The starting design is a 63-residue minibinder with three helices, modeled against an N-acetyltransferase from Ancylomarina.

Target sequence: MDQPNQKNQLSFQPLNISNFSDFEYLFAERGTCNGCWCMYWRLQAEEFEAGKGEKNRLAMKAMVESGELAGIIVYNANEPIGWCSFGNREHFPRLPKSEELLEIEDRNAWVITCLFVKRNWRRRGVKRALLKHLIDYCGMQGAKVIEGYPCNSTFSKYPDAFAWTGISKAYKAVGFKEVAKETGNRPFMRCYL

Starting binder: GVDFEEIIEGNTIDQMRDIIYDFFDDRGLYDDDLDADEMTEDEVKKAFLAVLKAQEAEVKAAQ

Predicted structure:
């Protein structure tokens, strides 16, 4: 059933200097994610770990200040209710090269790394609306492929495979397909345009 | 396999509420009357256990 509540009130704005405080608010609402600030895939491992917390926040802010697209905030009547971090694959050096994407230039491959919707908005179809908006946005930017590497919201002792049963369904509902994992605990999704 | 009691003990009640909400949202099962924030802690734990069992079944079915 695909009935987003409040769909006529949803608006989407790219993250910029003037709404960065809305991102900070939403990041606090998600429980701070061990200070990641959506930088896990954007930084090499040593730099990411050394910068958890304030340095990663400032890195995200500096990226936004330079005019680089970092994500989109979804609003309901001026209230920030969700966030999606994404960008060109060329800005995600921690991602391994993909043999399946050899014929696609990095500027035409887009990556989704974080998606968060406030708890009281989660059962209202906002996640799917945000993903659909993002697919359309990326298509208008010339994307040939979008990949999803959703952040692992690791709850203690909660199996990643359990979380993935839901995450994969949400992405499939808007046109993504699961890519088989060969290593690691991070499944991913892909959508060709 | 999976030790459900260990998972329940390893999460706060609010984390369990988040997972319950995500379970339904991710599956397109929208229910405006679902309010895990109004559940008692025991009710949250029972619902969380049901979610875990459903997810375990989904993992097994995908193998």
């Amino acid at each position: 059933m695909d009935q987003p509540n409040q769909k006529n009130q949803l608006s989407f704005q790219p993250l910029n200097i003037s709404n960065f405080s809305d991102f900070e608010y939403l990041f606090a609402e998600r429980g701070t994610c061990n200070g990641c600030w959506c930088m896990y895939w954007r930084l090499q491992a040593e730099e990411f770990e050394a910068g958890k917390g304030e340095k990663n926040r400032l890195a995200m802010k500096a990226m936004v200040e330079s005019g680089e697209l970092a994500g989109i905030i979804v609003y309901n009547a001026n209230e920030p209710i969700g966030w999606c971090s994404f960008g060109n694959r060329e800005h995600f050096p921690r991602l391994p090269k993909s043999e399946e994407l050899l014929e696609i230039e990095d500027r035409n491959a887009w990556v989704i790394t974080c998606l968060f919707v406030k708890r009281n908005w989660r059962r209202r179809g906002v996640k799917r609306a945000l993903l659909k908006h993002l697919i359309d946005y990326c298509g208008m930017q010339g994307a040939k492929v979008i990949e999803g590497y959703p952040c692992n919201s690791t709850f203690s002792k909660y199996p990643d495979a359990f979380a993935w049963t839901g995450i994969s369904k949400a992405y499939k509902a808007v046109g993504f397909k699961e890519v088989a994992k060969e290593t690691g605990n991070r499944p991913f999704m892909r959508c060709y345009l | 396999g999976v030790d459900f009691e260990e998972i329940i003990e390893g999460n706060t009640i609010d984390q369990m509420r988040d997972i319950i909400y995500d379970f339904f949202d991710d599956r397109g099962l929208y229910d405006d009357d679902l309010d895990a924030d109004e559940m008692t802690e025991d009710e949250v734990k029972k619902a969380f256990l049901a979610v875990l069992k459903a997810q375990e079944a989904e993992v097994k079915a995908a193998q």

The binder's acidic second helix lies along a basic stretch of the target that includes Arg119, Arg122, Arg123 and Lys127. Its first and third helices gather around the target's Tyr158 and Phe162. Residues numbered above 100 always belong to the target. All structures and binding effects here are computed, and none has been tested experimentally.

Each variant is compared with the template, the best design up to that point.

## Positions 17 and 32

Are lysine in place of Arg17 and isoleucine in place of Asp32 predicted to make a better or a worse binder? Arg17 only grazes the target's Arg119, and Asp32 its Arg123.

A better one, by prediction, and this variant becomes the template. Lys17 rests against Arg119, and Ile32 forms a backbone hydrogen bond with Arg123, although Ile7, Asn11 and Ile19 each give up contact. A closer fit along the arginines may explain the gain, but neither substitution can be credited alone.

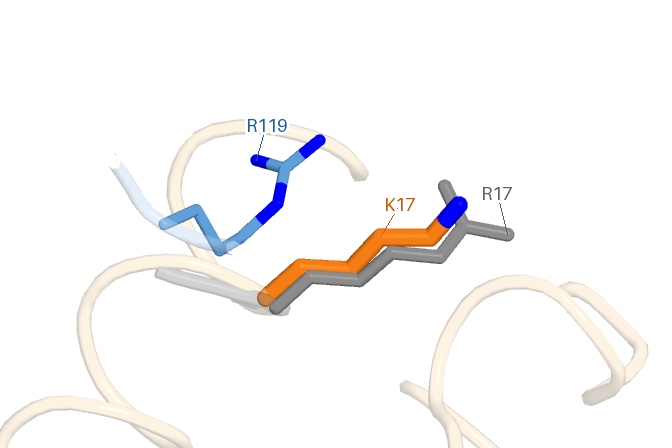
Lysine in place of Arg17 beside the target's Arg119, with the old side chain gray, the new one orange and target residues blue. Dashes in these pictures mark polar contacts in a single prediction; a bond that most other predictions lack is treated as absent in the text.

## Positions 6, 27 and 32

Would predicted binding be better or worse with glutamine in place of Glu6, histidine in place of Arg27 and alanine in place of Ile32? Glu6 forms a salt bridge with the target's Lys157, Arg27 hydrogen-bonds to Thr165 near the like-charged Lys169, and Ile32 makes its backbone bond with Arg123.

Far worse, apparently: the prediction finds no reliable binding position. Losing the Glu6 charge and the reach of Arg27 could both contribute.

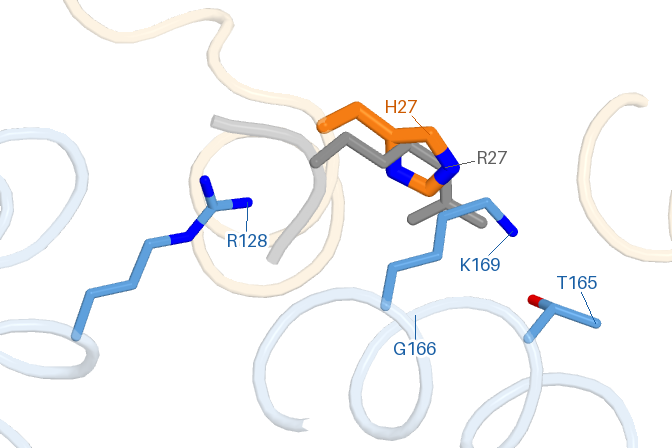
Histidine in place of Arg27, overlaid on the template's pose near the target's Arg128, Thr165 and Lys169.

## Positions 21, 24 and 58

Is modeled binding stronger or weaker with phenylalanine in place of Tyr21, tyrosine in place of Phe24 and aspartate in place of Glu58? Both rings lie against the target's Arg123, to which Tyr21 also hydrogen-bonds. Glu58 hydrogen-bonds to Thr165 and pairs with Lys169.

Weaker, the model predicts. The rings keep their packing, but Phe21 lacks the hydroxyl and loses the hydrogen bond, while the shorter Asp58 hardly reaches its partners. These polar losses probably outweigh a new bond from Asn11 to the Lys157 backbone.

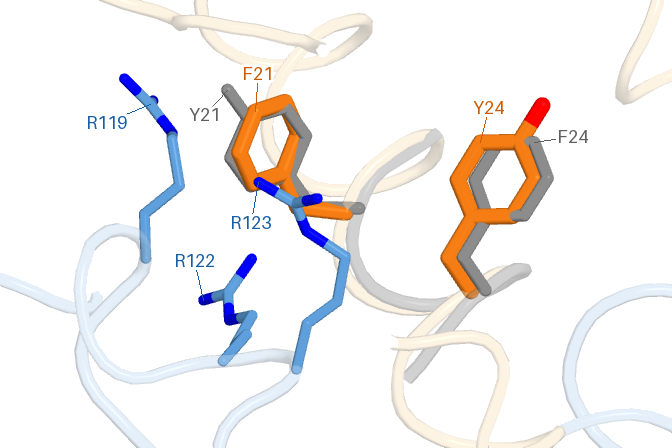
Phenylalanine in place of Tyr21 and tyrosine in place of Phe24, with the target's Arg119, Arg122 and Arg123.

## Positions 15 and 26

What's the likely effect of glutamate in place of Gln15 and asparagine in place of Asp26? Gln15 brushes the target's Phe155 and Ser156. Asp26 pairs with Lys127, sits against Gly166 and hydrogen-bonds to the Ile167 backbone.

Likely a large loss in binding, with no dependable modeled complex. Asparagine keeps the size of aspartate but cannot form a salt bridge, making position 26 the more obvious suspect.

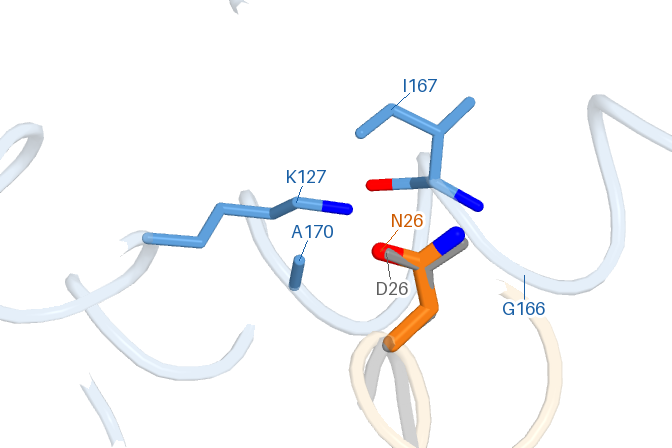
Asparagine in place of Asp26, overlaid on the template's pose by the target's Lys127, Gly166 and Ile167.

## Positions 18 and 59

Do asparagine in place of Asp18 and isoleucine in place of Val59 leave computed binding unchanged? Asp18 forms salt bridges with the target's Arg119 and Arg122, while Val59 touches Ala161 and Phe162.

No, predicted binding drops sharply, and the binder's placement becomes uncertain. Removing a negative charge between arginines seems more disruptive than adding a methyl group.

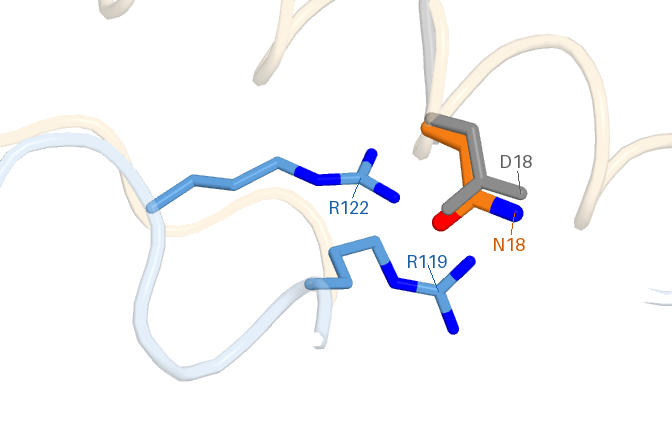
Asparagine in place of Asp18, overlaid on the template's pose with the target's Arg119 and Arg122.

## Positions 11, 19 and 58

Is the binder expected to be better or worse with aspartate in place of Asn11, alanine in place of Ile19 and aspartate in place of Glu58? Asn11 skims the target's Ser156 to Tyr158, Ile19 leans on Tyr158, and Glu58 holds Thr165 and Lys169.

Much worse in the prediction, which yields no trustworthy pose. Alanine would cover less of Tyr158, perhaps compounding the short reach of Asp58.

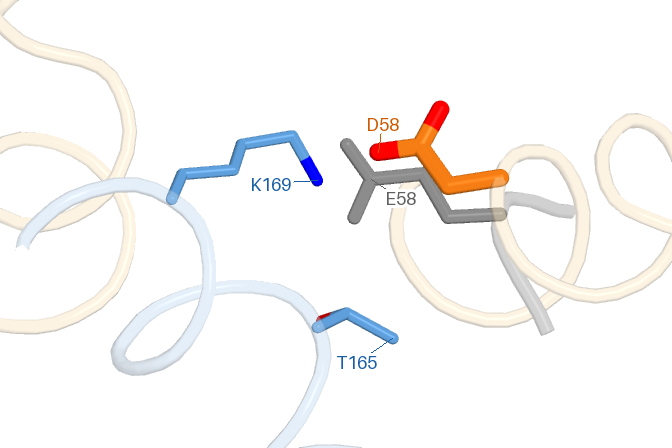
Aspartate in place of Glu58, overlaid on the template's pose near the target's Thr165 and Lys169.

## Positions 14 and 18

Is the design predicted to bind better or worse with glutamate in place of Asp14 and asparagine in place of Asp18? Both aspartates pair with the target's Arg119, and Asp18 also with Arg122.

Far worse, it appears, as the model cannot place it convincingly. Glutamate preserves the charge at 14, so suspicion again falls on Asn18.

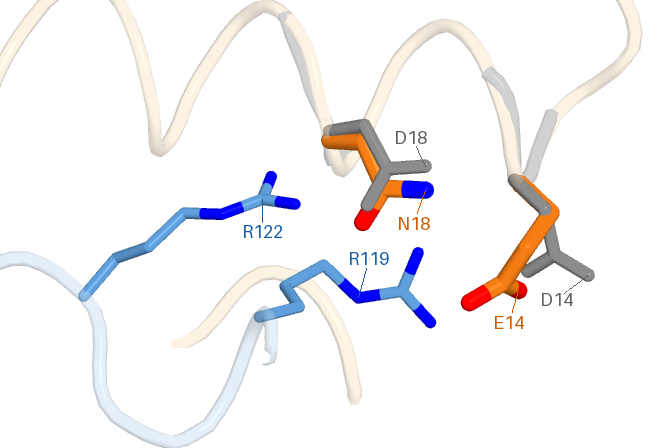
Asparagine in place of Asp18 and glutamate in place of Asp14, overlaid on the template's pose by the target's Arg119 and Arg122.

## Positions 14, 36 and 59

Which word fits the predicted binding with glutamate in place of Asp14, leucine in place of Ala36 and isoleucine in place of Val59: stronger or weaker? Asp14 pairs with the target's Arg119, Ala36 has no lasting target contact, and Val59 meets Ala161 and Phe162.

Stronger, by prediction, and all three substitutions join the template. Glu14 keeps the salt bridge and backbone hydrogen bond, Leu36 remains off the interface, and Ile59 extends its packing to Thr165, though Tyr21 slips off Arg122. The wider hydrophobic contact may help, but is not tested alone. Since Glu14 and Ile59 are tolerated here, their earlier losses probably trace to Asn18.

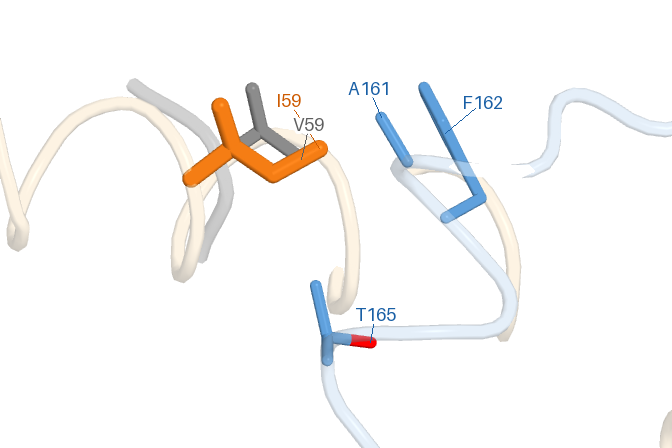
Isoleucine in place of Val59, with the target's Ala161, Phe162 and Thr165.

## Positions 4, 18 and 26

What should we expect from methionine in place of Phe4, serine in place of Asp18 and glutamate in place of Asp26? Phe4 lies against the target's Phe162, Asp18 pairs with Arg119 and Arg122, and Asp26 with Lys127.

Likely a steep loss in predicted binding; no credible pose emerges. Serine removes the charge at 18, methionine gives up an aromatic ring, and glutamate may be too long for the space beside Gly166.

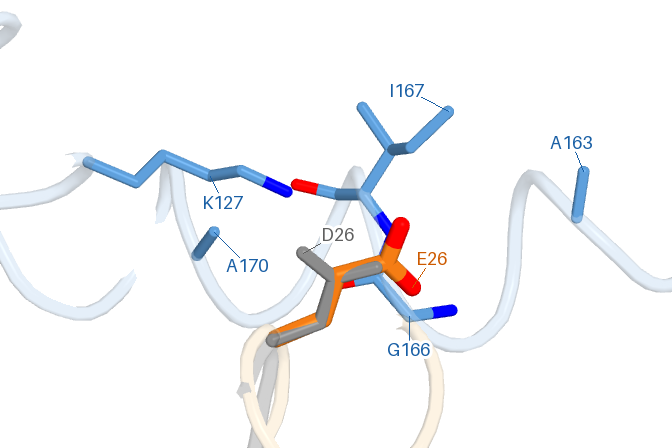
Glutamate in place of Asp26, overlaid on the template's pose among the target's Lys127, Gly166, Ile167 and Ala170.

## Positions 4 and 52

Does modeled binding stay the same with asparagine in place of Phe4 and isoleucine in place of Leu52? Both original residues touch the target's Phe162, and Leu52 also meets Tyr158.

No, computed binding falls a long way, without a settled pose. Small, polar asparagine is a poor partner for an aromatic patch, and isoleucine's branch near the backbone may also disturb the fit.

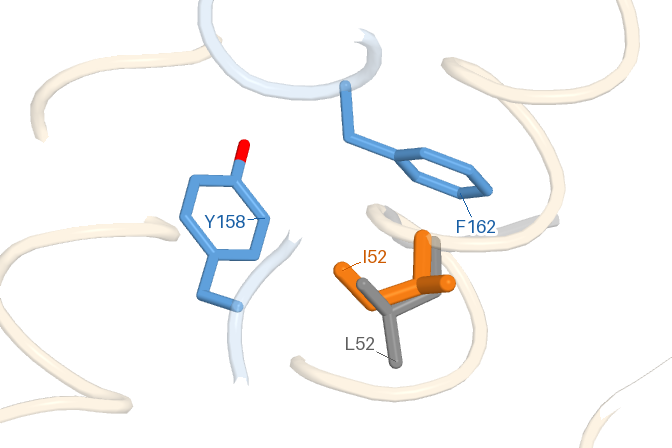
Isoleucine in place of Leu52, overlaid on the template's pose beside the target's Tyr158 and Phe162.

## Positions 25 and 59

Are serine in place of Asp25 and asparagine in place of Ile59 expected to make a better or a worse binder? Asp25 pairs with the target's Lys127 and hydrogen-bonds to the Arg123 backbone. Ile59 covers Ala161, Phe162 and Thr165.

A far worse one is predicted, with no clear binding position. The variant gives up both a charge and a hydrophobic side chain, and either could be responsible.

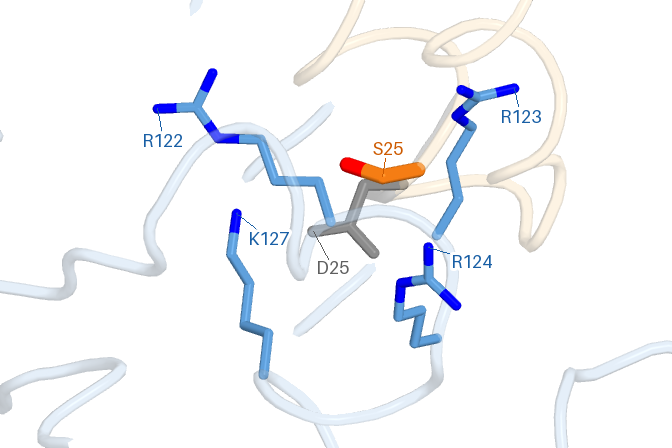
Serine in place of Asp25, overlaid on the template's pose by the target's Arg122, Arg123 and Lys127.

## Positions 6 and 18

Would computed binding improve or worsen with tryptophan in place of Glu6 and glutamine in place of Asp18? Glu6 pairs with the target's Lys157, and Asp18 with Arg119 and Arg122.

It apparently worsens greatly, leaving the modeled pose unresolved. Neither replacement is charged, so neither could maintain those salt bridges.

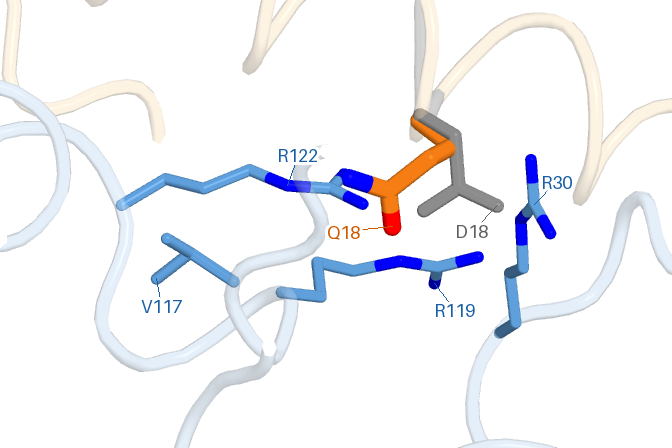
Glutamine in place of Asp18, overlaid on the template's pose near the target's Arg119 and Arg122.

## Positions 6, 22 and 59

Is predicted binding stronger or weaker with aspartate in place of Glu6, serine in place of Asp22 and valine in place of Ile59? The current residues contact the target's Lys157, Arg122 and Phe162, respectively, the first two through salt bridges.

Much weaker by prediction, with no reliable pose. Valine was compatible with earlier templates, so the lost charge at 22 or shorter reach at 6 is the likelier cause.

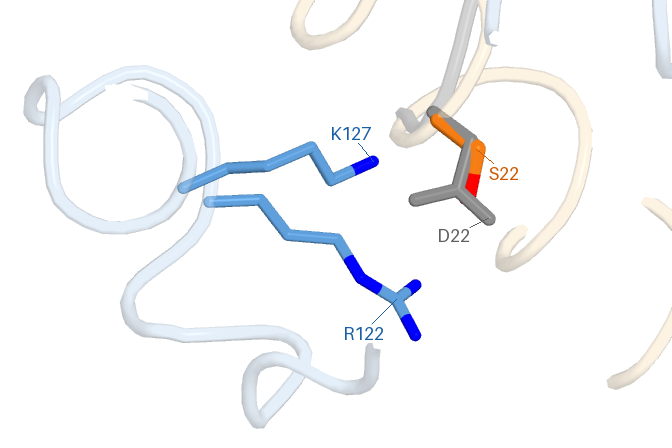
Serine in place of Asp22, overlaid on the template's pose with the target's Arg122 and Lys127.

## Amides at 6 and 18

What's the likely effect of glutamine in place of Glu6 and asparagine in place of Asp18, the acids facing the target's Lys157, Arg119 and Arg122?

Likely a major loss in binding, and the model offers no convincing complex. These amides nearly match the acids in shape, which suggests that charge itself matters at one or both sites.

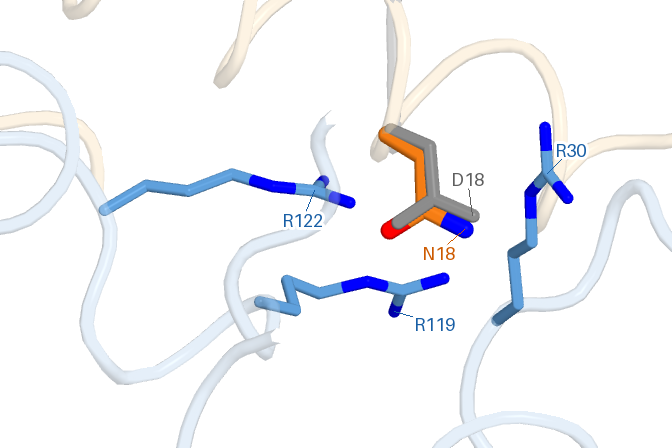
Asparagine in place of Asp18, overlaid on the template's pose by the target's Arg30, Arg119 and Arg122.

## Positions 25, 28 and 58

Is modeled binding unchanged by glutamate in place of Asp25, serine in place of Gly28 and aspartate in place of Glu58? Asp25 pairs with the target's Lys127, Gly28 grazes Arg128, and Glu58 holds Thr165 and Lys169.

No, predicted binding goes down heavily. Glu25 adds a hydrogen bond to the Arg124 backbone and Ser28 gains one to Arg128, but the salt bridges at 25 and 58 disappear. Asp58 merely touches Thr165, and Asn11 and Gln55 lose hydrogen bonds to Ser156 and the Phe162 backbone. Keeping a charge seems insufficient when the side chain's length changes its placement.

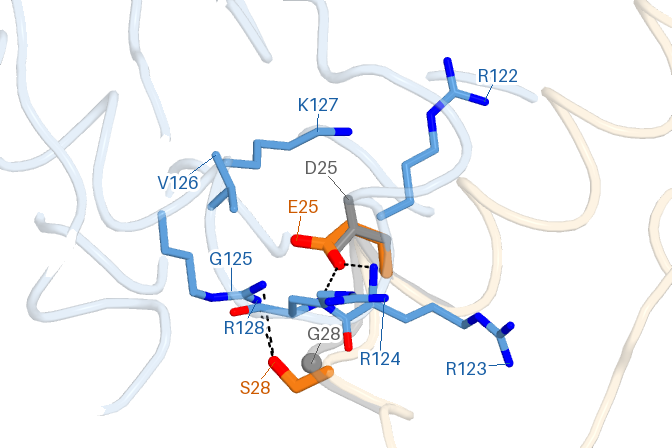
Glutamate in place of Asp25 and serine in place of Gly28, along the target's Arg122 to Arg128.

## Positions 6, 27 and 30

Is the binder predicted to be better or worse with aspartate in place of Glu6, glutamine in place of Arg27 and serine in place of Tyr30? Glu6 pairs with the target's Lys157, Arg27 hydrogen-bonds to Thr165 near Lys169, and Tyr30 lies against Arg123 and Gly125.

Far worse in the model, which cannot position it with confidence. Any relief of repulsion from Lys169 may be outweighed by the missing ring and shortened acid.

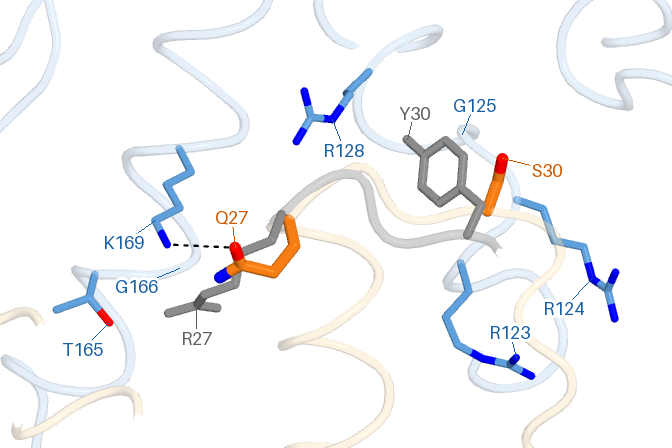
Serine in place of Tyr30 and glutamine in place of Arg27, with the target's Arg123, Gly125, Thr165 and Lys169.

## Positions 22, 26 and 59

Would computed binding be better or worse with asparagine in place of Asp22, threonine in place of Asp26 and tryptophan in place of Ile59? The aspartates pair with the target's Arg122 and Lys127, while Ile59 fits against Ala161, Phe162 and Thr165.

Much worse, the prediction suggests, with no dependable pose. Both charges are gone, and tryptophan may be too bulky for its site.

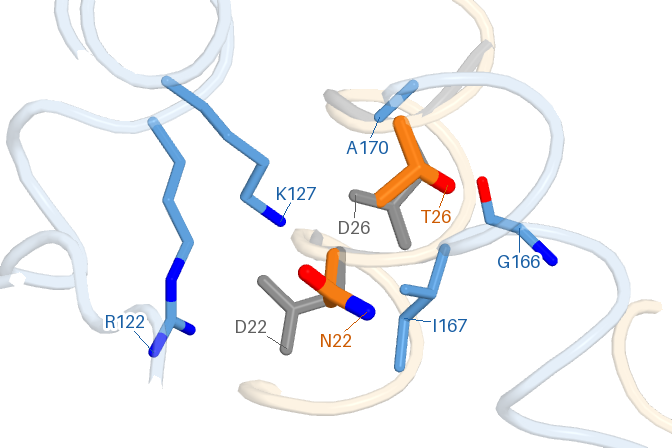
Threonine in place of Asp26 and asparagine in place of Asp22, overlaid on the template's pose near the target's Arg122, Lys127 and Gly166.

## The resulting design

The best design carries Glu14, Lys17, Ile32, Leu36 and Ile59. It is predicted to bind far better than the starting design, with a confidently modeled interface.

Final binder: GVDFEEIIEGNTIEQMKDIIYDFFDDRGLYDIDLDLDEMTEDEVKKAFLAVLKAQEAEIKAAQ

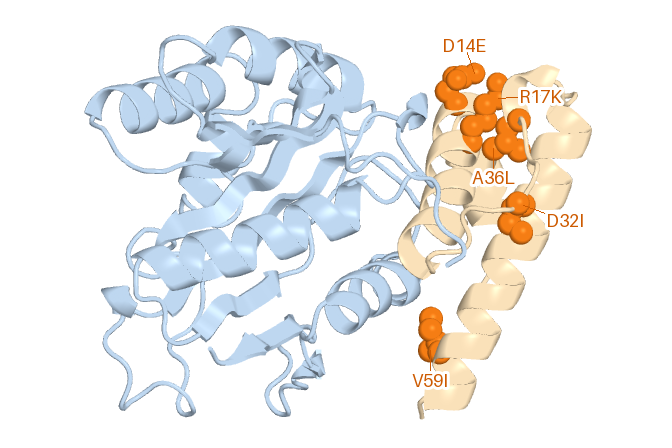
The final complex, with the target pale blue, the binder pale orange and side chains that differ from the start as orange spheres.

## What this target wants

The predictions favor acids facing the target's basic stretch. The best evidence is for the binder's Asp18, against Arg119 and Arg122: every variant that neutralizes it fares badly. Asp22, Asp25 and Asp26 continue the row toward Lys127, and position 14 accepts either acid. At the edges, the models favor full-length glutamates at 6 and 58, reaching Lys157 and Lys169.

They also favor hydrophobic cover for the target's Tyr158 and Phe162, supplied by the binder's Phe4, Ile19, Leu52 and Ile59, and aromatic rings at 21, 24 and 30 against Arg123.

The changes to avoid are neutralizing the interface acids, shortening the glutamates at 6 and 58, lengthening the aspartates at 25 and 26, and putting small or polar residues on the aromatic patch. Because substitutions always come in groups, these patterns are firmer than the verdict on any single position.